Q: The target is the plastocyanin-like domain of coagulation factor V.

Target sequence: NRRNYYIAAEEISWDYSEFVQRETDIEDSDDIPEDTTYKKVVFRKYLDSTFTKRDPRGEYEEHLGILGPIIRAEVDDVIQVRFKNLASRPYSLHAHGLSYEKSSEGKTYEDDSPEWFKEDNAVQPNSSYTYVWHATERSGPESPGSACRAWAYYSAVNPEKDIHSGLIGPLLIC

Starting binder: QLIVRVTRVNDNELRITINGDIYIIVSKRETPHVFLDDDDNIYIITIDDDGDGGLKVRVFVAR

Here is the predicted structure of the unmutated complex.
């Protein structure tokens, strides 16, 4: 089966008080820790490739805060994600647990040589890229008692900073 | 409402307890960590260095 998603990276102003209710921050020091100077960038789901109307199902996911939309599929599905970068820095989509060709990896490794592979691993501002992921048997439930298996997708241009900014979302393969 | 407790197991591992029911041991050197509970809730745990030798642990839940 084919699943189509339309996901954008968007810069947002985060309301500190709202986010605190959904996030637990545990630190060993009494210092004031929140880095409020860092701009937040998040994944948001749209209805189609025009990127003009947000998917209304975001309301039942209100407790997610900055977490990206849930991408759902079943074993043997093909997941097609049209990604548009509406933010001001390059970003990508990289998924754990799925199979894909190199052009849909969304992440540069040290042994990658040619710069011409950058389109999927660094989508420029105001540009789009379509990722194709395959859910295989290994993507799905790993034990007989489970109906599904969860993974994450995130921007892997600079994974530590990108995830910290908010560019991460859940993947569920059943 | 998530109630999260984080305790250090050893130099490399944290124990994370969520709402008193869910218990997981994770490497503090890896992020993110993702798992599914018996009720099909998806948990994502991110671990960030706070720049002062501490760790910022965030727990997200999706259904």
């Amino acid at each position: 089966n084919r699943r189509n998603y339309y996901i954008a990276a968007e810069e947002i102003s985060w309301d500190y008080s709202e986010f605190v209710q959904r996030e637990t921050d545990i630190e060993d020091s009494d210092d004031i820790p929140e880095d409020t100077t860092y701009k937040k960038v998040v994944f948001r789901k749209y209805l189609d490739s025009t990127f003009t109307k947000r998917d209304p199902r975001g309301e039942y996911e209100e407790h997610l805060g900055i977490l990206g939309p849930i991408i759902r599929a079943e074993v043997d599905d093909v997941i097609q994600v049209r990604f548009k970068n509406l933010a001001s820095r390059p970003y990508s989509l990289h998924a754990h647990g799925l199979s894909y060709e190199k052009s849909s990896e969304g992440k540069t490794y040290e042994d990658d040589s040619p710069e011409w592979f950058k389109e999927d691993n660094a989508v420029q501002p105001n540009s789009s890229y379509t990722y194709v992921w395959h859910a295989t048997e290994r993507s799905g439930p790993e034990s007989p008692g489970s109906a599904c298996r969860a993974w994450a997708y995130y921007s892997a241009v600079n994974p530590e900073k990108d995830i910290h900014s908010g560019l991460i979302g859940p993947l569920l393969i059943c | 409402q998530l109630i999260v407790r984080v305790t250090r197991v050893n130099d490399n591992e944290l124990r994370i307890t969520i709402n008193g029911d869910i218990y997981i041991i994770v490497s503090k050197r890896e992020t993110p960590h993702v798992f599914l509970d018996d009720d099909d809730n998806i948990y994502i745990i991110t671990i960030d260095d706070d720049g002062d030798g501490g760790l910022k642990v965030r727990v997200f839940v999706a259904r």

All structures and outcomes here are computed rather than measured, so real binding may differ.

The first trial is D49->K, at a binder strand position with no steady target contact. What happens?

A: Predicted affinity increases, and this design becomes the parent. K49 finds no steady partner either, though binder R58 gains a hydrogen bond to the backbone of target I163. Any benefit seems indirect.

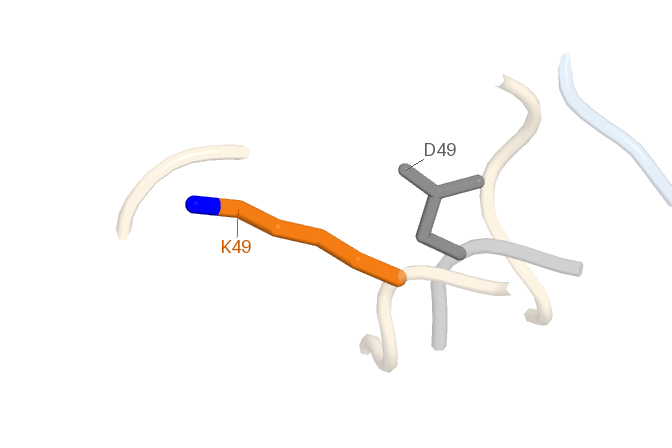
D49->K, with the old side chain gray and the new orange; target residues, blue elsewhere, are too distant to appear. These views use one predicted model apiece and draw its polar contacts as dashes; the text follows the consensus of the predictions, so the two can differ.

Q: Next come T31->E, D48->E and R58->F. T31 grazes target I163, and D48 hydrogen-bonds to target H164. R58 forms a salt bridge with target E18, lies near target K40 and bonds to the target backbone at I163 and H164. How do they fare?

A: Together they are predicted to strengthen binding, and all are kept. In a shifted pose, E31 forms a salt bridge with target K107, E48 rests against target E160 and H164, and F58 also meets H164. The new charge pair and packing may outweigh repulsion from E160, but no substitution is isolated.

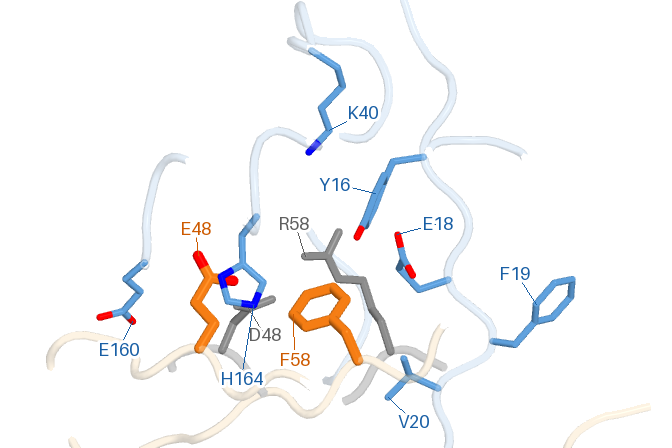
R58->F and D48->E, with target E18, K40, E160 and H164.

Q: Binder F60 lies against target I66 and L67. What about F60->N?

A: Predicted affinity decreases, so the parent stays. The binder shifts, and N60 retains only target L67. A short polar side chain probably covers this hydrophobic loop poorly.

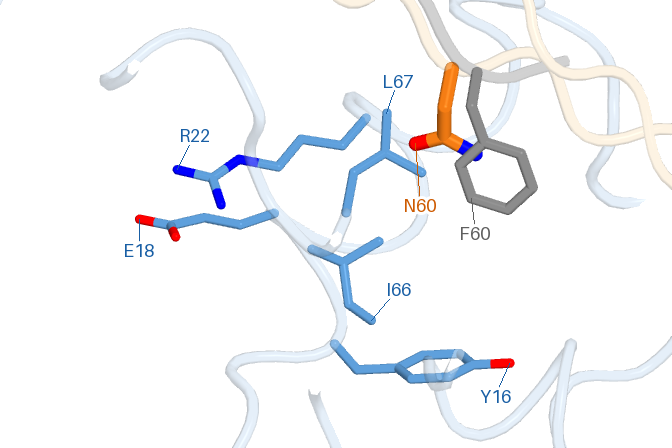
F60->N, with target E18, I66 and L67.

Q: And I42->T, G53->V and K56->R? Only I42 has steady partners, target A150, P170 and L172.

A: The set is predicted to weaken binding and is dropped. T42 only brushes target A150 and P170, V53 grazes target E27, and R56 forms a salt bridge with target D25. Lost hydrophobic packing plausibly costs more than the bridge returns.

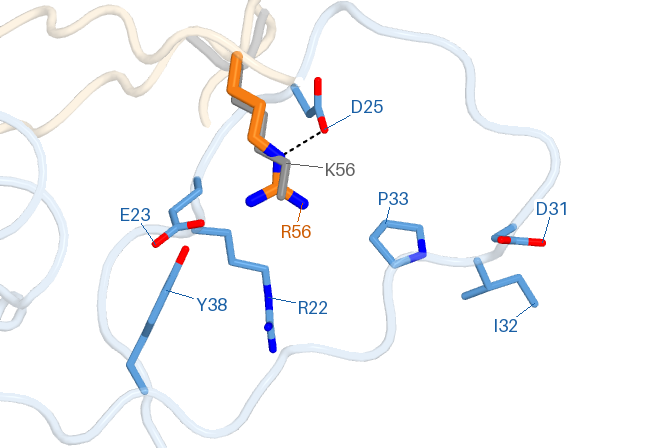
K56->R, with target R22, E23 and D25.

Q: What of V4->E with V34->L? V4 skims target R22, while V34 sits on the target strand at A150, W151 and A152.

A: Predicted affinity decreases sharply, and neither is kept. The binder cannot be placed reliably, so its new contacts are unknown. Leucine may crowd that strand, though E4 could also contribute.

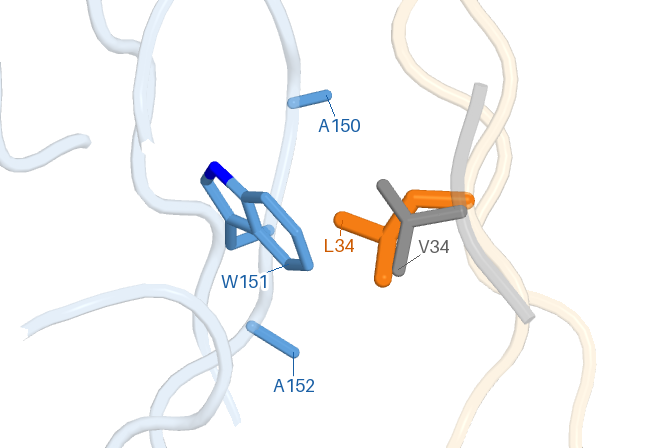
V34->L, with target A150, W151 and A152.

Q: Suppose that valine shrinks instead, V34->A, alongside L55->Y and K56->D? L55 touches target I26, and K56 has no steady partner.

A: Predicted affinity is about unchanged, and the parent stands. A34 keeps target A150 and W151, while binder I44 takes up target A152. Neither Y55 nor D56 holds a contact. Repacking may compensate for the smaller side chain.

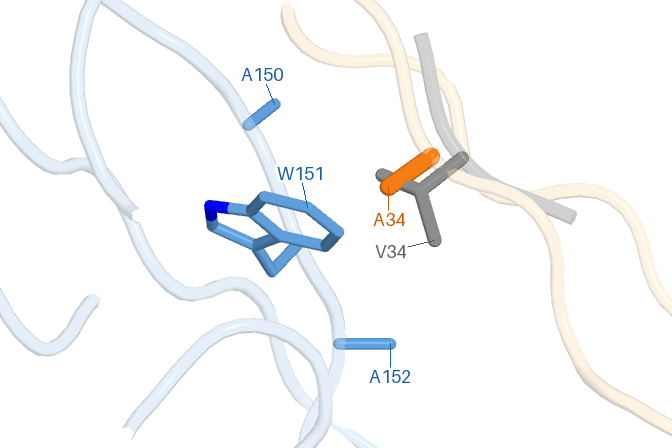
V34->A, with target A150, W151 and A152.

Q: What if V34->A and L55->Y come with K49->E? In the parent, K49's backbone hydrogen-bonds to target E160.

A: This combination is predicted to weaken binding and is discarded. A34 again meets target A150 and W151, Y55 grazes target R22, and E49 loses the hydrogen bond. Comparison with the previous trial suggests that an acid at 49 is unwelcome near target E160, although binder position 56 also differs.

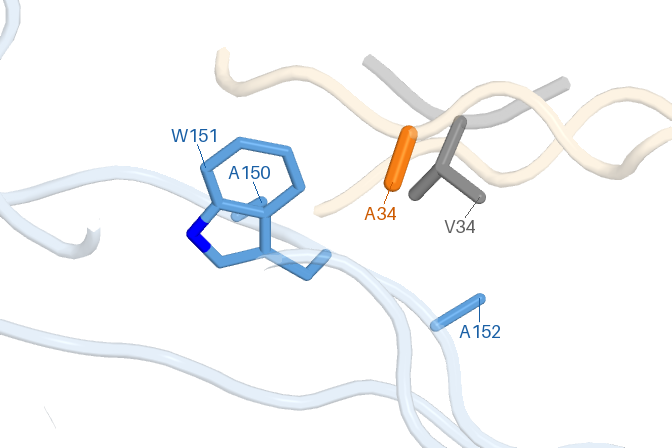
V34->A beside target A150, W151 and A152.

Q: Back at the binder position facing target I66 and L67, what does F60->Q do?

A: Predicted binding stays level, so F60 remains. Q60 touches target F19 and L67. Being longer than asparagine, glutamine may preserve more packing.

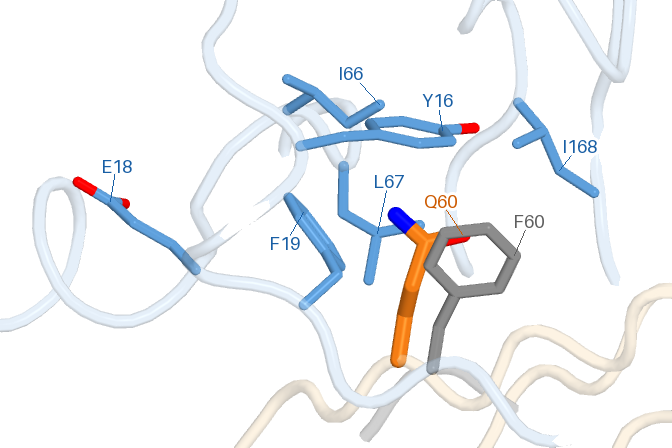
F60->Q, with target F19, I66 and L67.

Q: How about V6->N and F35->W? V6 rests on target T24, and F35 only brushes target A150.

A: Predicted affinity hardly moves, and neither is adopted. N6 and W35 touch those same partners lightly, suggesting that both positions are peripheral.

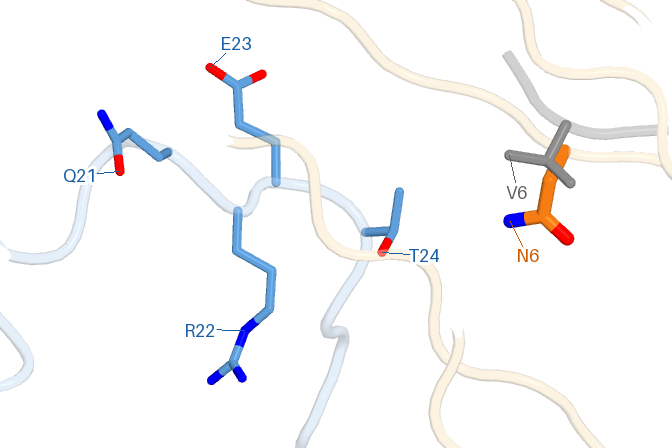
V6->N, with target R22, E23 and T24.

Q: Now take R5->S, V34->W and T46->Q. R5 forms a salt bridge with target E23, V34 covers target A150 to A152, and T46 touches target I163 and hydrogen-bonds to target H164. What follows?

A: They are predicted to weaken binding greatly and are rejected. No dependable pose emerges. As with leucine, bulk at 34 is a suspect, but the other substitutions may also remove useful interactions.

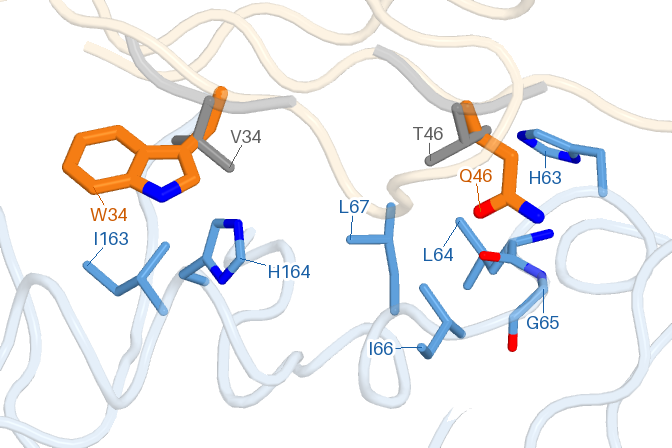
T46->Q and V34->W, with the old binder overlaid on the new pose near target L67, I163 and H164.

Q: What about reverting with E48->D and F58->R? Both current residues lean on target H164, and E48 also on target E160.

A: Predicted affinity decreases steeply, so E48 and F58 stay. There is no trustworthy pose to inspect, but at least one of them appears important, and binder E31 seems insufficient without them.

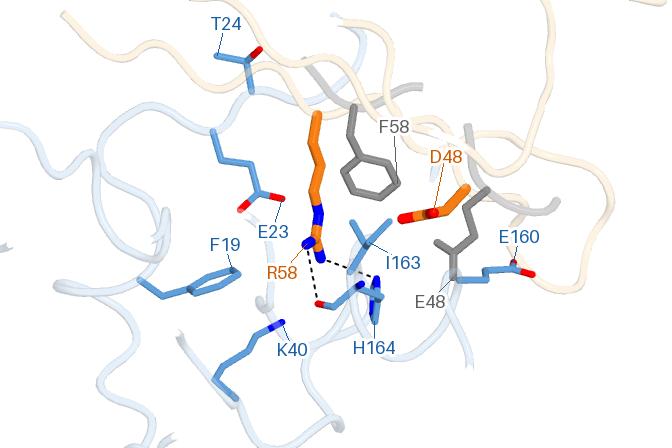
F58->R and E48->D, with target K40, E160, I163 and H164.

Q: Another trial combines T7->S, R29->P and V34->A. Only V34 has steady partners, target A150 to A152. What is the result?

A: Predicted affinity increases, making this the parent. A34 touches target A150 and W151, while S7 and P29 make no steady contact. The contacts do not explain the gain; proline might stiffen the binder's loop.

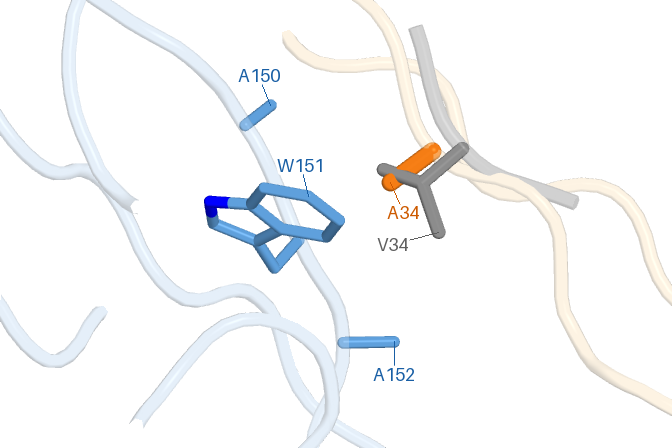
V34->A against target A150, W151 and A152.

Q: And V9->I, S27->A and E30->S, where none of the old residues steadily engages the target?

A: Predicted binding is much the same, and the parent is retained. S30 reaches target P159, but I9 and A27 remain unengaged, which may be why little changes.

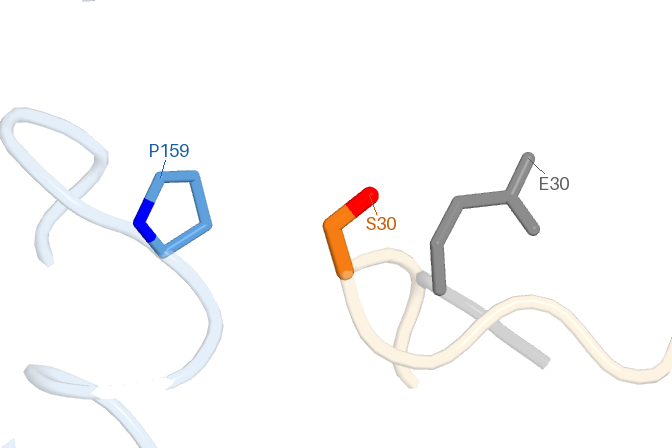
E30->S, with target P159.

Q: What happens when F60->Q returns with K28->D? F60 still covers target I66 and L67, and K28, in a loop, has no steady partner.

A: The pair is predicted to strengthen binding and is carried forward. Q60 keeps target L67, and D28 has no steady contact. The pose shifts, bringing binder P29 onto target E160 and binder E30 onto target P159. Since F60->Q alone is neutral in an earlier parent, the loop change may contribute.

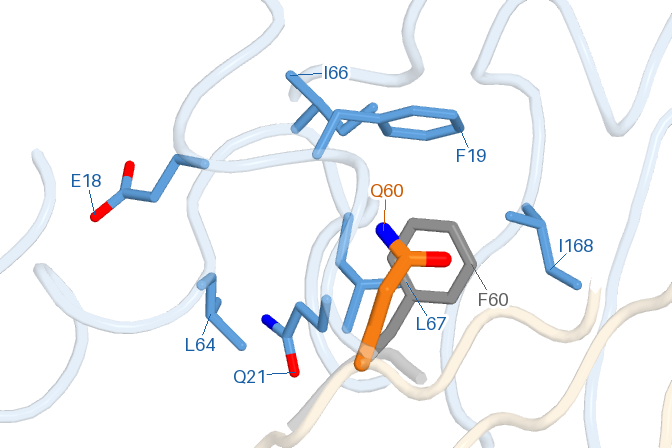
F60->Q, with target L64, I66, L67 and I168.

Q: How do I3->N and Q60->H fare? I3 has no steady contact, and Q60 rests on target L67.

A: Predicted affinity decreases, and both are dropped. H60 touches target V20 and L67, and binder E31 gains hydrogen bonds to target H96 and Y154. However, the contacts just gained by binder P29 and E30 disappear, possibly outweighing those additions.

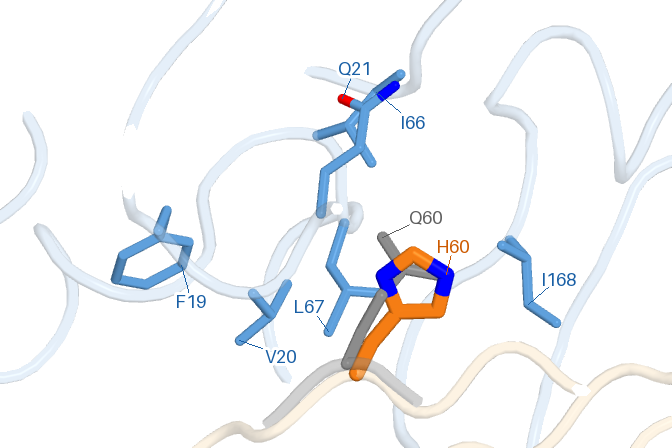
Q60->H, with target V20, I66 and L67.

Q: What about F35->E, K49->E and L55->Y? F35 grazes target A150, K49 grazes target E160, and L55 now lacks a steady partner.

A: They are predicted to weaken binding severely, leaving the parent in place. The pose is too uncertain to read. Repulsion between binder E49 and target E160 would fit the earlier result, and losing F35 might disturb the binder's fold.

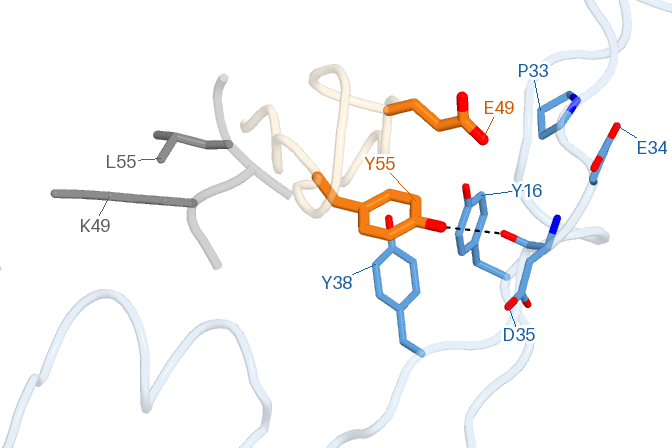
L55->Y and K49->E, with the old binder overlaid on the new pose near target P33, E34, D35 and Y38.

Q: And L55->Y, F58->R and Q60->F? In this parent, L55 and F58 have no steady contacts, while Q60 meets target L67.

A: Predicted affinity decreases, so none is kept. Y55 makes backbone hydrogen bonds with target E23, R58 forms a salt bridge with target E18, and F60 covers target E18, I66 and L67. Meanwhile, binder P32, I42 and A62 lose target H96, A150 and I70, respectively. The shift may trade central packing for less useful peripheral contacts.

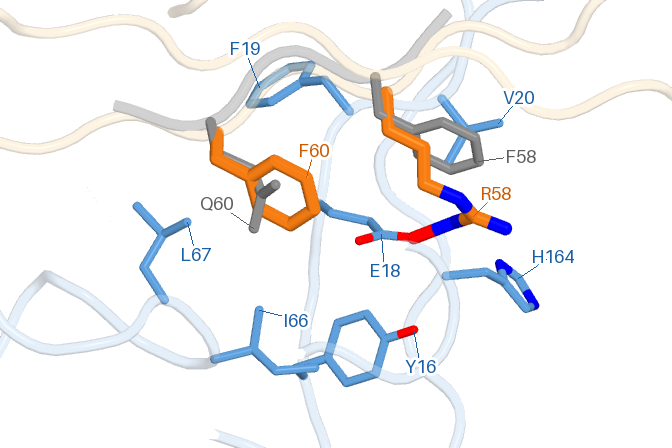
Q60->F and F58->R, with target E18, V20, I66 and L67.

Q: Which design is best overall?

A: It is the parent carrying T7->S, K28->D, R29->P, T31->E, V34->A, D48->E, D49->K, R58->F and F60->Q. Its predicted binding is far stronger than the starting binder's, with moderate confidence in the interface.

Final binder: QLIVRVSRVNDNELRITINGDIYIIVSDPEEPHAFLDDDDNIYIITIEKDGDGGLKVFVQVAR

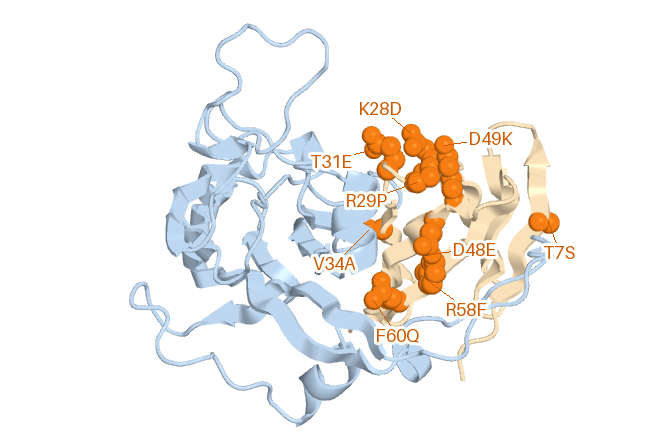
The final complex, with the target pale blue, the binder pale orange and the changed side chains as orange spheres.

Q: What does this target want from a binder?

A: The predictions favor a hydrophobic center. Binder L36, I42 and I44 cover target C148, A150, L172, P170, I168 and L67, while binder P32 nestles among target H96, Y154, I163 and I168. Binder position 34 suits alanine or valine against target A150 and W151.

Around that center, they favor binder E31 opposite target K107, binder T46 on target I163, and binder E48 on target H164, with F58 retained alongside it despite lacking a steady final contact. Lysine suits binder position 49, and glutamine or phenylalanine suits position 60 over target L67.

They disfavor asparagine at 60. With less certainty, because these substitutions come in groups, they also argue against bulk at 34, a small polar residue at 42, glutamate at 49, and contacts with the target's N-terminal stretch gained at the expense of central packing.